# A nanobody against a bacterial DUF3892 protein

The target is a bacterial DUF3892 domain-containing protein, and the binder is a 119-residue nanobody.

Target sequence: MADVQVTCINKPHRDSKHESITHLGGTTWRWPRQDVVDSINAKTNTFYTLVDGKRANVGVVDGPNGQYLRTYADGVWNDNLLALPECSA

Starting nanobody: EVQLQESGGGLVQAGGSLRLSCAASGRTSSIIIVGWFRQAPGKEREFVAEISWKTGSTYYADSVKGRFTISRDNAKNTVYLQMNSLKPEDTAVYYCAAETRLPGEYDYWGQGTQVTVSS

The target's site combines hydrophobic strand residues (Val4, Trp29, Trp31, Pro32 and Phe47) with polar His23, Arg30 and Asn45, and a helix bearing Asp35 and Asp38. All three of the nanobody's complementarity-determining regions (CDRs) reach it. Numbering is sequential along each chain and follows no antibody scheme.

Each step mutates the reference, meaning the best nanobody so far, and is compared with it. Structures and binding effects alike are computed rather than measured, and may be mistaken.

## 1. p.Pro103Asn

In CDR3, p.Pro103Asn gives a large predicted loss. The proline rests against target Val4, Trp29, Trp31 and Phe47, whereas the variant cannot be placed reliably. A polar amide probably suits this hydrophobic cluster poorly.

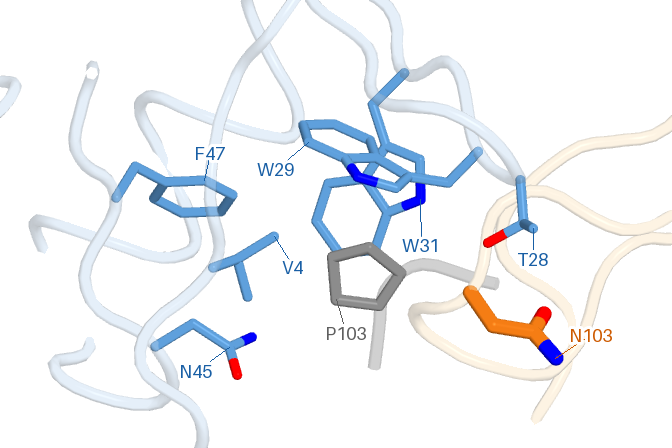
The p.Pro103Asn site, with the old side chain gray, the new one orange, and target residues including Val4, Trp29, Trp31 and Phe47 blue. Here and below, any dashes link polar atoms that lie close in one sampled model; the discussion ignores those that don't recur across predictions.

## 2. p.Pro103Ser

With p.Pro103Ser, predicted affinity decreases sharply, and no dependable binding geometry emerges. Serine offers neither proline's nonpolar ring for the target's aromatics nor its restraint on the backbone, and either difference could matter.

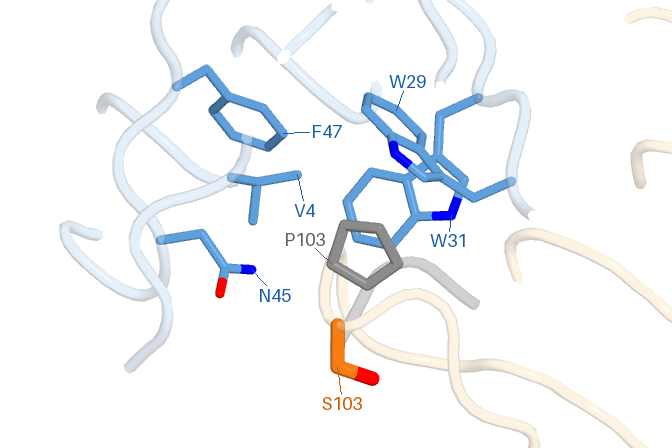
The p.Pro103Ser variant overlaid on the reference pose, beside target Val4, Trp29, Trp31 and Phe47.

## 3. p.Thr58Arg

The CDR2 mutation p.Thr58Arg leaves predicted affinity essentially unchanged. Neither side chain touches the target consistently, which may explain the tolerance. The starting design remains the reference.

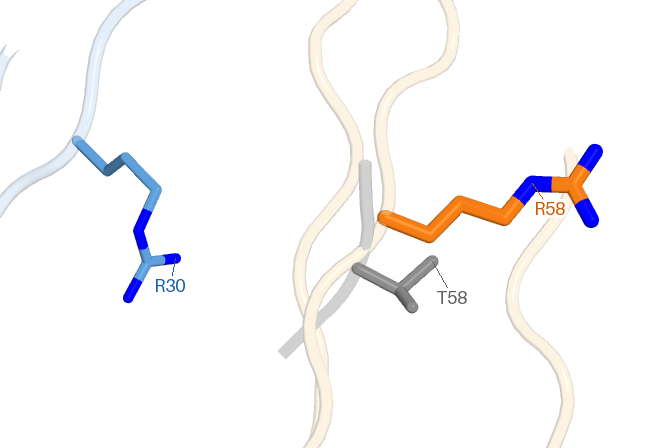
The p.Thr58Arg site with target Arg30.

## 4. p.Ile33Leu and p.Pro103Lys

Together, p.Ile33Leu in CDR1 and p.Pro103Lys are predicted to destabilize the complex severely. Both original residues lie against target Trp31, and the variant's placement is uncertain. A charge in the hydrophobic cluster is a plausible cause, but the two effects cannot be separated.

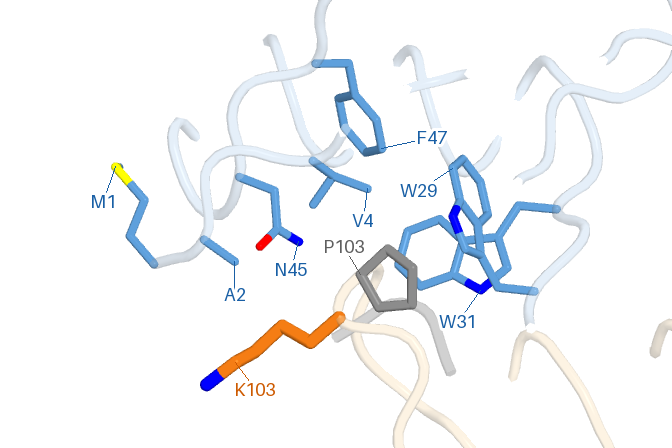
The p.Pro103Lys mutation overlaid on the reference pose, with target Val4, Trp29, Trp31 and Phe47.

## 5. p.Ser52Trp

In CDR2, p.Ser52Trp is predicted to weaken binding greatly. The small serine fits against target Pro32, while the variant finds no convincing arrangement. There may be too little room for an indole.

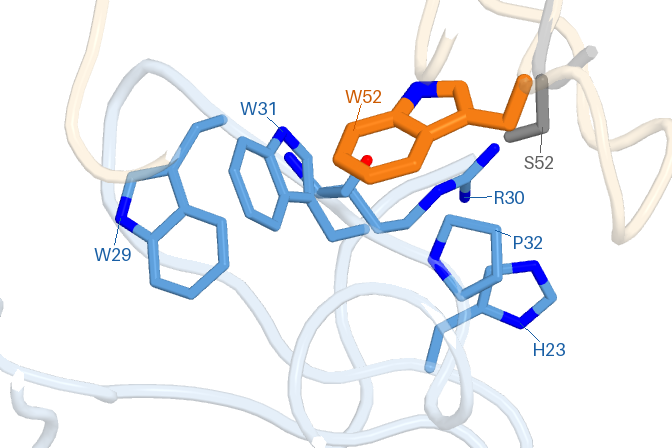
The p.Ser52Trp variant superposed on the reference pose, near target His23, Trp31 and Pro32.

## 6. p.Glu99Gln

The CDR3 mutation p.Glu99Gln gives a predicted gain and enters the reference. Both residues hydrogen-bond to target Trp31, so the contacts alone do not explain it. A neutral amide may keep that bond while costing less to remove from water than a carboxylate.

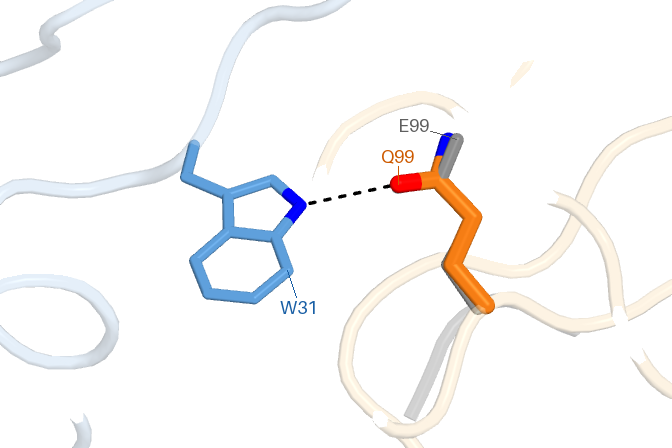
The p.Glu99Gln site with target Trp31.

## 7. p.Tyr59Arg and p.Leu102Thr

With p.Tyr59Arg in CDR2 and p.Leu102Thr in CDR3, predicted affinity increases, and both are carried forward. Binder Arg59 lies against target Arg30, as the tyrosine does in the preceding reference, but brings like charges together. Binder Thr102, like the leucine, only grazes target Ala2, Trp31 and Asn45. These contacts offer no clear explanation, and neither mutation can be credited alone.

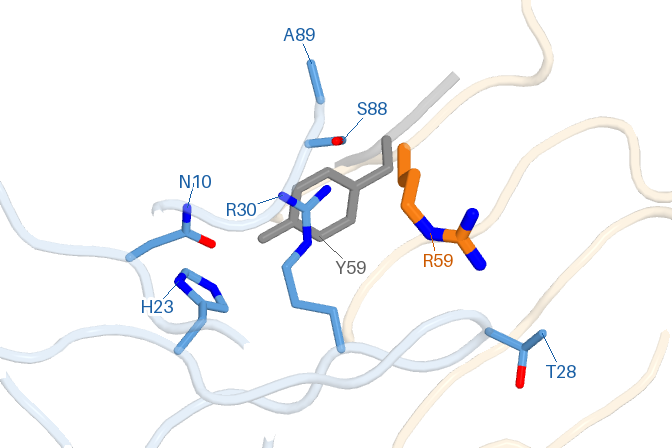
The p.Tyr59Arg site with target residues including Thr28, Arg30 and Ala89.

## 8. p.Gln99Glu and p.Thr102Arg

The CDR3 pair p.Gln99Glu and p.Thr102Arg is predicted to weaken binding. The arginine makes firmer contact with target Ala2, and the glutamate keeps the hydrogen bond to target Trp31. Reversing step 6 probably contributes, while the arginine's own effect is unresolved.

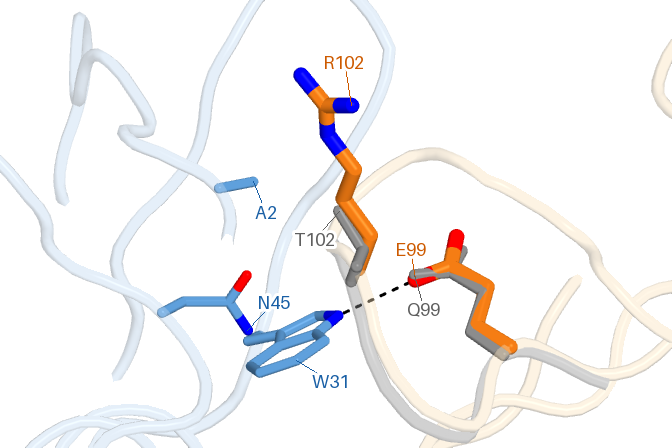
The p.Gln99Glu and p.Thr102Arg sites with target Ala2, Trp31 and Asn45.

## 9. p.Ser52His and p.Gln99Ser

Combining p.Ser52His with p.Gln99Ser produces a large predicted loss. The histidine still meets target Pro32 and adds a hydrogen bond to target Asp35, while binder Arg59 gains one to the backbone of target Thr28. However, binder Ser99 loses the bond to target Trp31, and binder Ile32 parts from target Asp35. The new bonds apparently fail to offset these losses or the histidine's bulk.

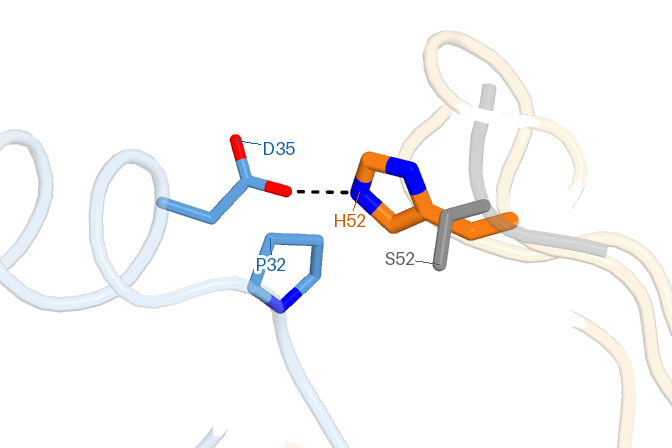
The p.Ser52His site with target Pro32 and Asp35.

## 10. p.Pro103Leu

The mutation p.Pro103Leu is predicted to destabilize the complex greatly. Proline's fit among the target's aromatics gives way to an unreliable model. Since leucine is also nonpolar, hydrophobicity alone seems insufficient here.

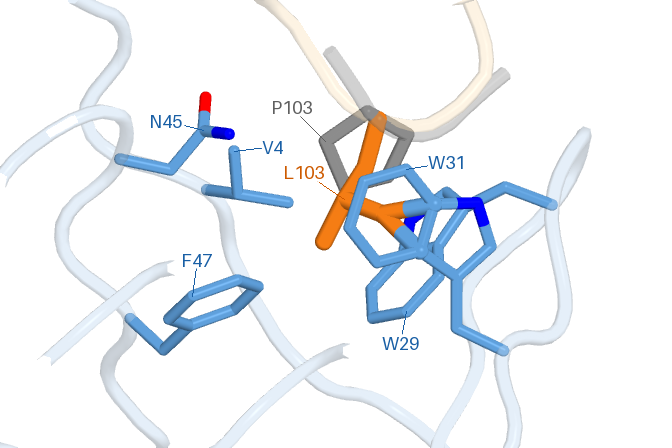
The p.Pro103Leu site with target Val4, Trp29, Trp31 and Phe47.

## 11. p.Thr102Tyr and p.Pro103Leu

When p.Thr102Tyr accompanies p.Pro103Leu, predicted affinity decreases steeply. The threonine's contacts are marginal and the proline's extensive, while the variant's cannot be assigned with confidence. A neighbouring aromatic ring does not appear to rescue the leucine.

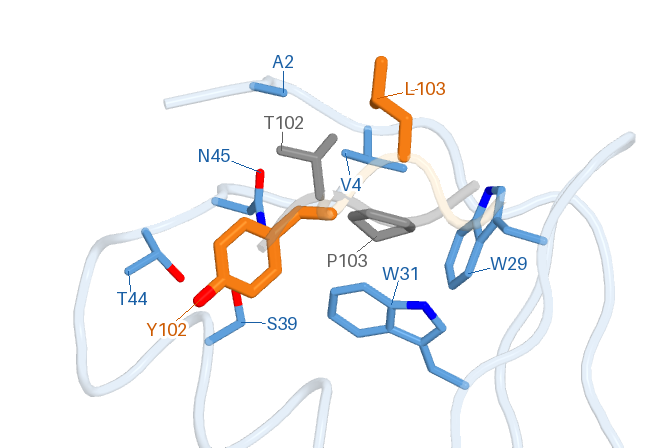
The p.Thr102Tyr and p.Pro103Leu sites with target Ala2, Val4, Trp29 and Trp31.

## 12. p.Ile33Lys

In CDR1, p.Ile33Lys brings a large predicted loss. Isoleucine presses against target Trp31, and with lysine no trustworthy complex emerges. A flexible, charged chain probably substitutes poorly for a compact hydrocarbon on this indole.

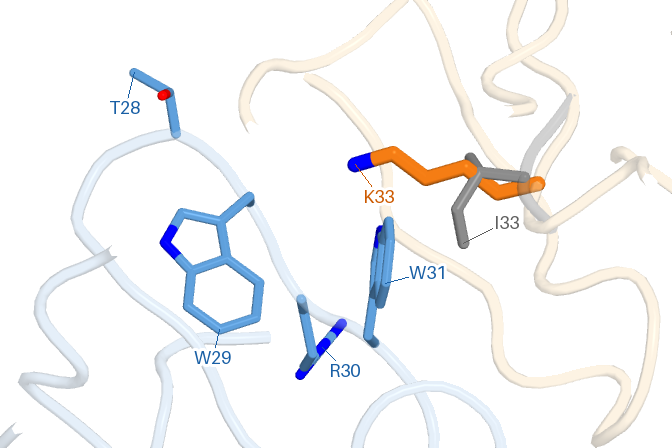
The p.Ile33Lys variant overlaid on the reference pose, near target Trp29, Arg30 and Trp31.

## 13. p.Pro103Phe

Introducing p.Pro103Phe is predicted to weaken binding severely. Although the proline's partners on the target are mostly aromatic, phenylalanine yields no well-defined binding mode. Its ring may be too large, or the loop may depend on proline's rigidity.

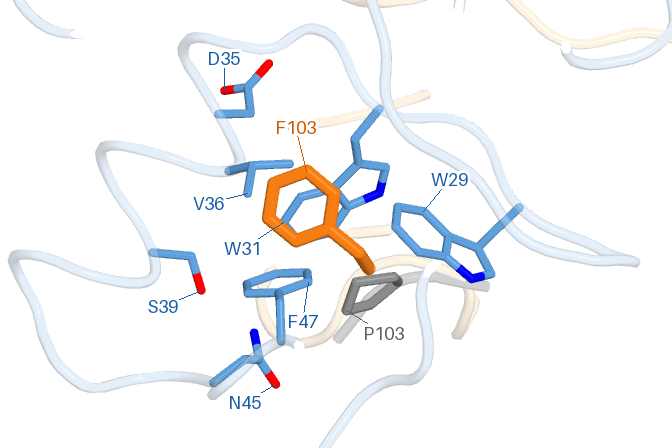
The p.Pro103Phe variant superposed on the reference pose, with target Trp29, Trp31 and Phe47.

## 14. p.Ser52Arg and p.Arg59Val

The CDR2 mutations p.Ser52Arg and p.Arg59Val cause a large predicted loss. The original residues contact target Pro32 and Arg30, respectively, and the variant's orientation is uncertain. Crowding at binder position 52 would agree with steps 5 and 9, though the valine may also contribute.

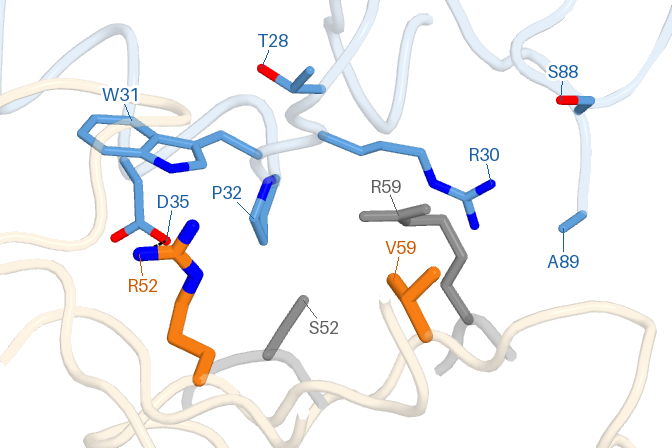
The p.Ser52Arg and p.Arg59Val sites with target Arg30, Pro32 and Asp35.

## 15. p.Thr55Val

In CDR2, p.Thr55Val is predicted to stabilize the complex, and the variant becomes the reference. Valine preserves threonine's contact with target Pro32, and binder Ser57 now nestles against target His23 as well as hydrogen-bonding to it. Exchanging a hydroxyl for a methyl plausibly suits the nonpolar proline ring with little change in shape.

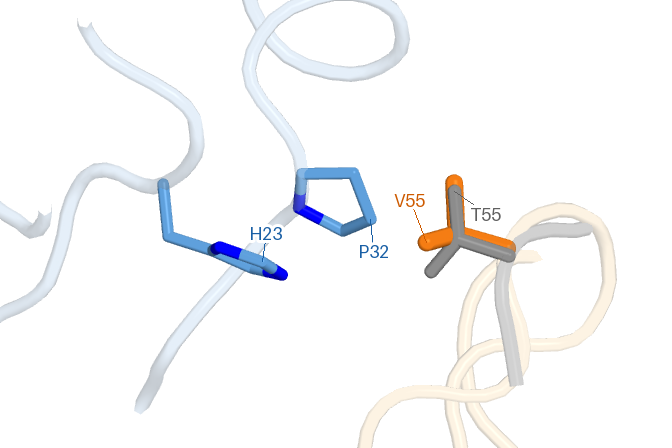
The p.Thr55Val site with target His23 and Pro32.

## 16. p.Ile32Leu and p.Ser57Asn

With p.Ile32Leu in CDR1 and p.Ser57Asn in CDR2, predicted affinity decreases greatly. The leucine still touches target Trp31 but no longer target Asp35. The asparagine retains serine's interactions with target His23, while binder Arg59 loses its packing against target Arg30. Modest changes in shape may disturb the wider fit, though neither mutation is isolated.

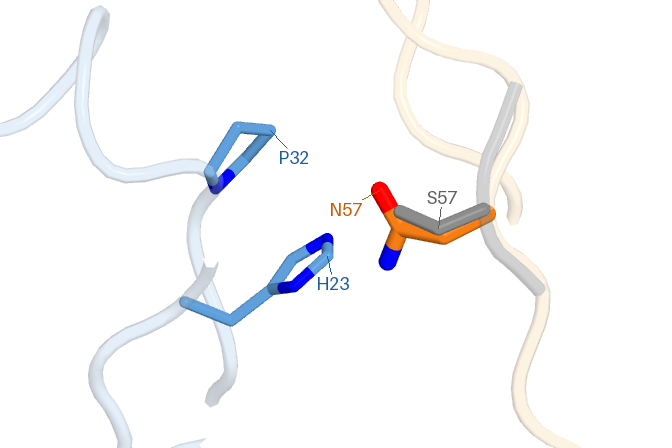
The p.Ser57Asn site with target His23 and Pro32.

## 17. p.Pro103His

The mutation p.Pro103His is predicted to destabilize the complex severely, leaving no reliable placement. A larger, polar imidazole probably cannot reproduce proline's fit in the target's hydrophobic cluster.

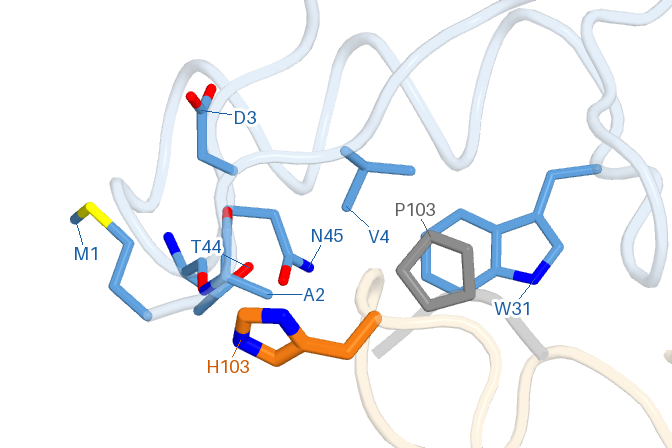
The p.Pro103His variant overlaid on the reference pose, near target Val4, Trp31 and Asn45.

## The resulting design

The best design is the reference from step 15, carrying p.Thr55Val, p.Tyr59Arg, p.Glu99Gln and p.Leu102Thr. It shows a large predicted gain over the start, and its interface is modelled with confidence.

Final nanobody: EVQLQESGGGLVQAGGSLRLSCAASGRTSSIIIVGWFRQAPGKEREFVAEISWKVGSTRYADSVKGRFTISRDNAKNTVYLQMNSLKPEDTAVYYCAAQTRTPGEYDYWGQGTQVTVSS

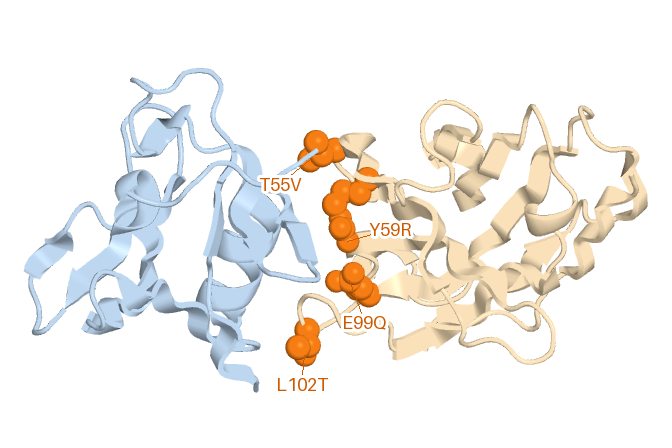
The whole final complex, with the target pale blue, the binder pale orange and side chains that differ from the start as orange spheres.

## What this target wants from a binder

The predictions favor a close, largely nonpolar fit around target Trp31, supplied by binder Ile32, Ile33 and Pro103. Every replacement tried for that proline fares badly, suggesting that its shape or rigidity matters. At binder position 99, neutral glutamine is preferred to glutamate as the hydrogen-bond partner of target Trp31.

Beside target Pro32, the predictions favor a small serine at binder position 52 and a nonpolar valine at 55. Polar contacts complete the modelled interface: binder Lys54 forms a salt bridge with target Asp35, binder Ser57 hydrogen-bonds to target His23, and a backbone hydrogen bond links binder Arg101 with target Asn45. Binder Arg59 and Thr102 are supported only as a pair, and position 58 tolerates arginine without benefit.

In the binder, the predictions argue against replacing Pro103, putting lysine at 33, enlarging residue 52, or combining leucine at 32 with asparagine at 57.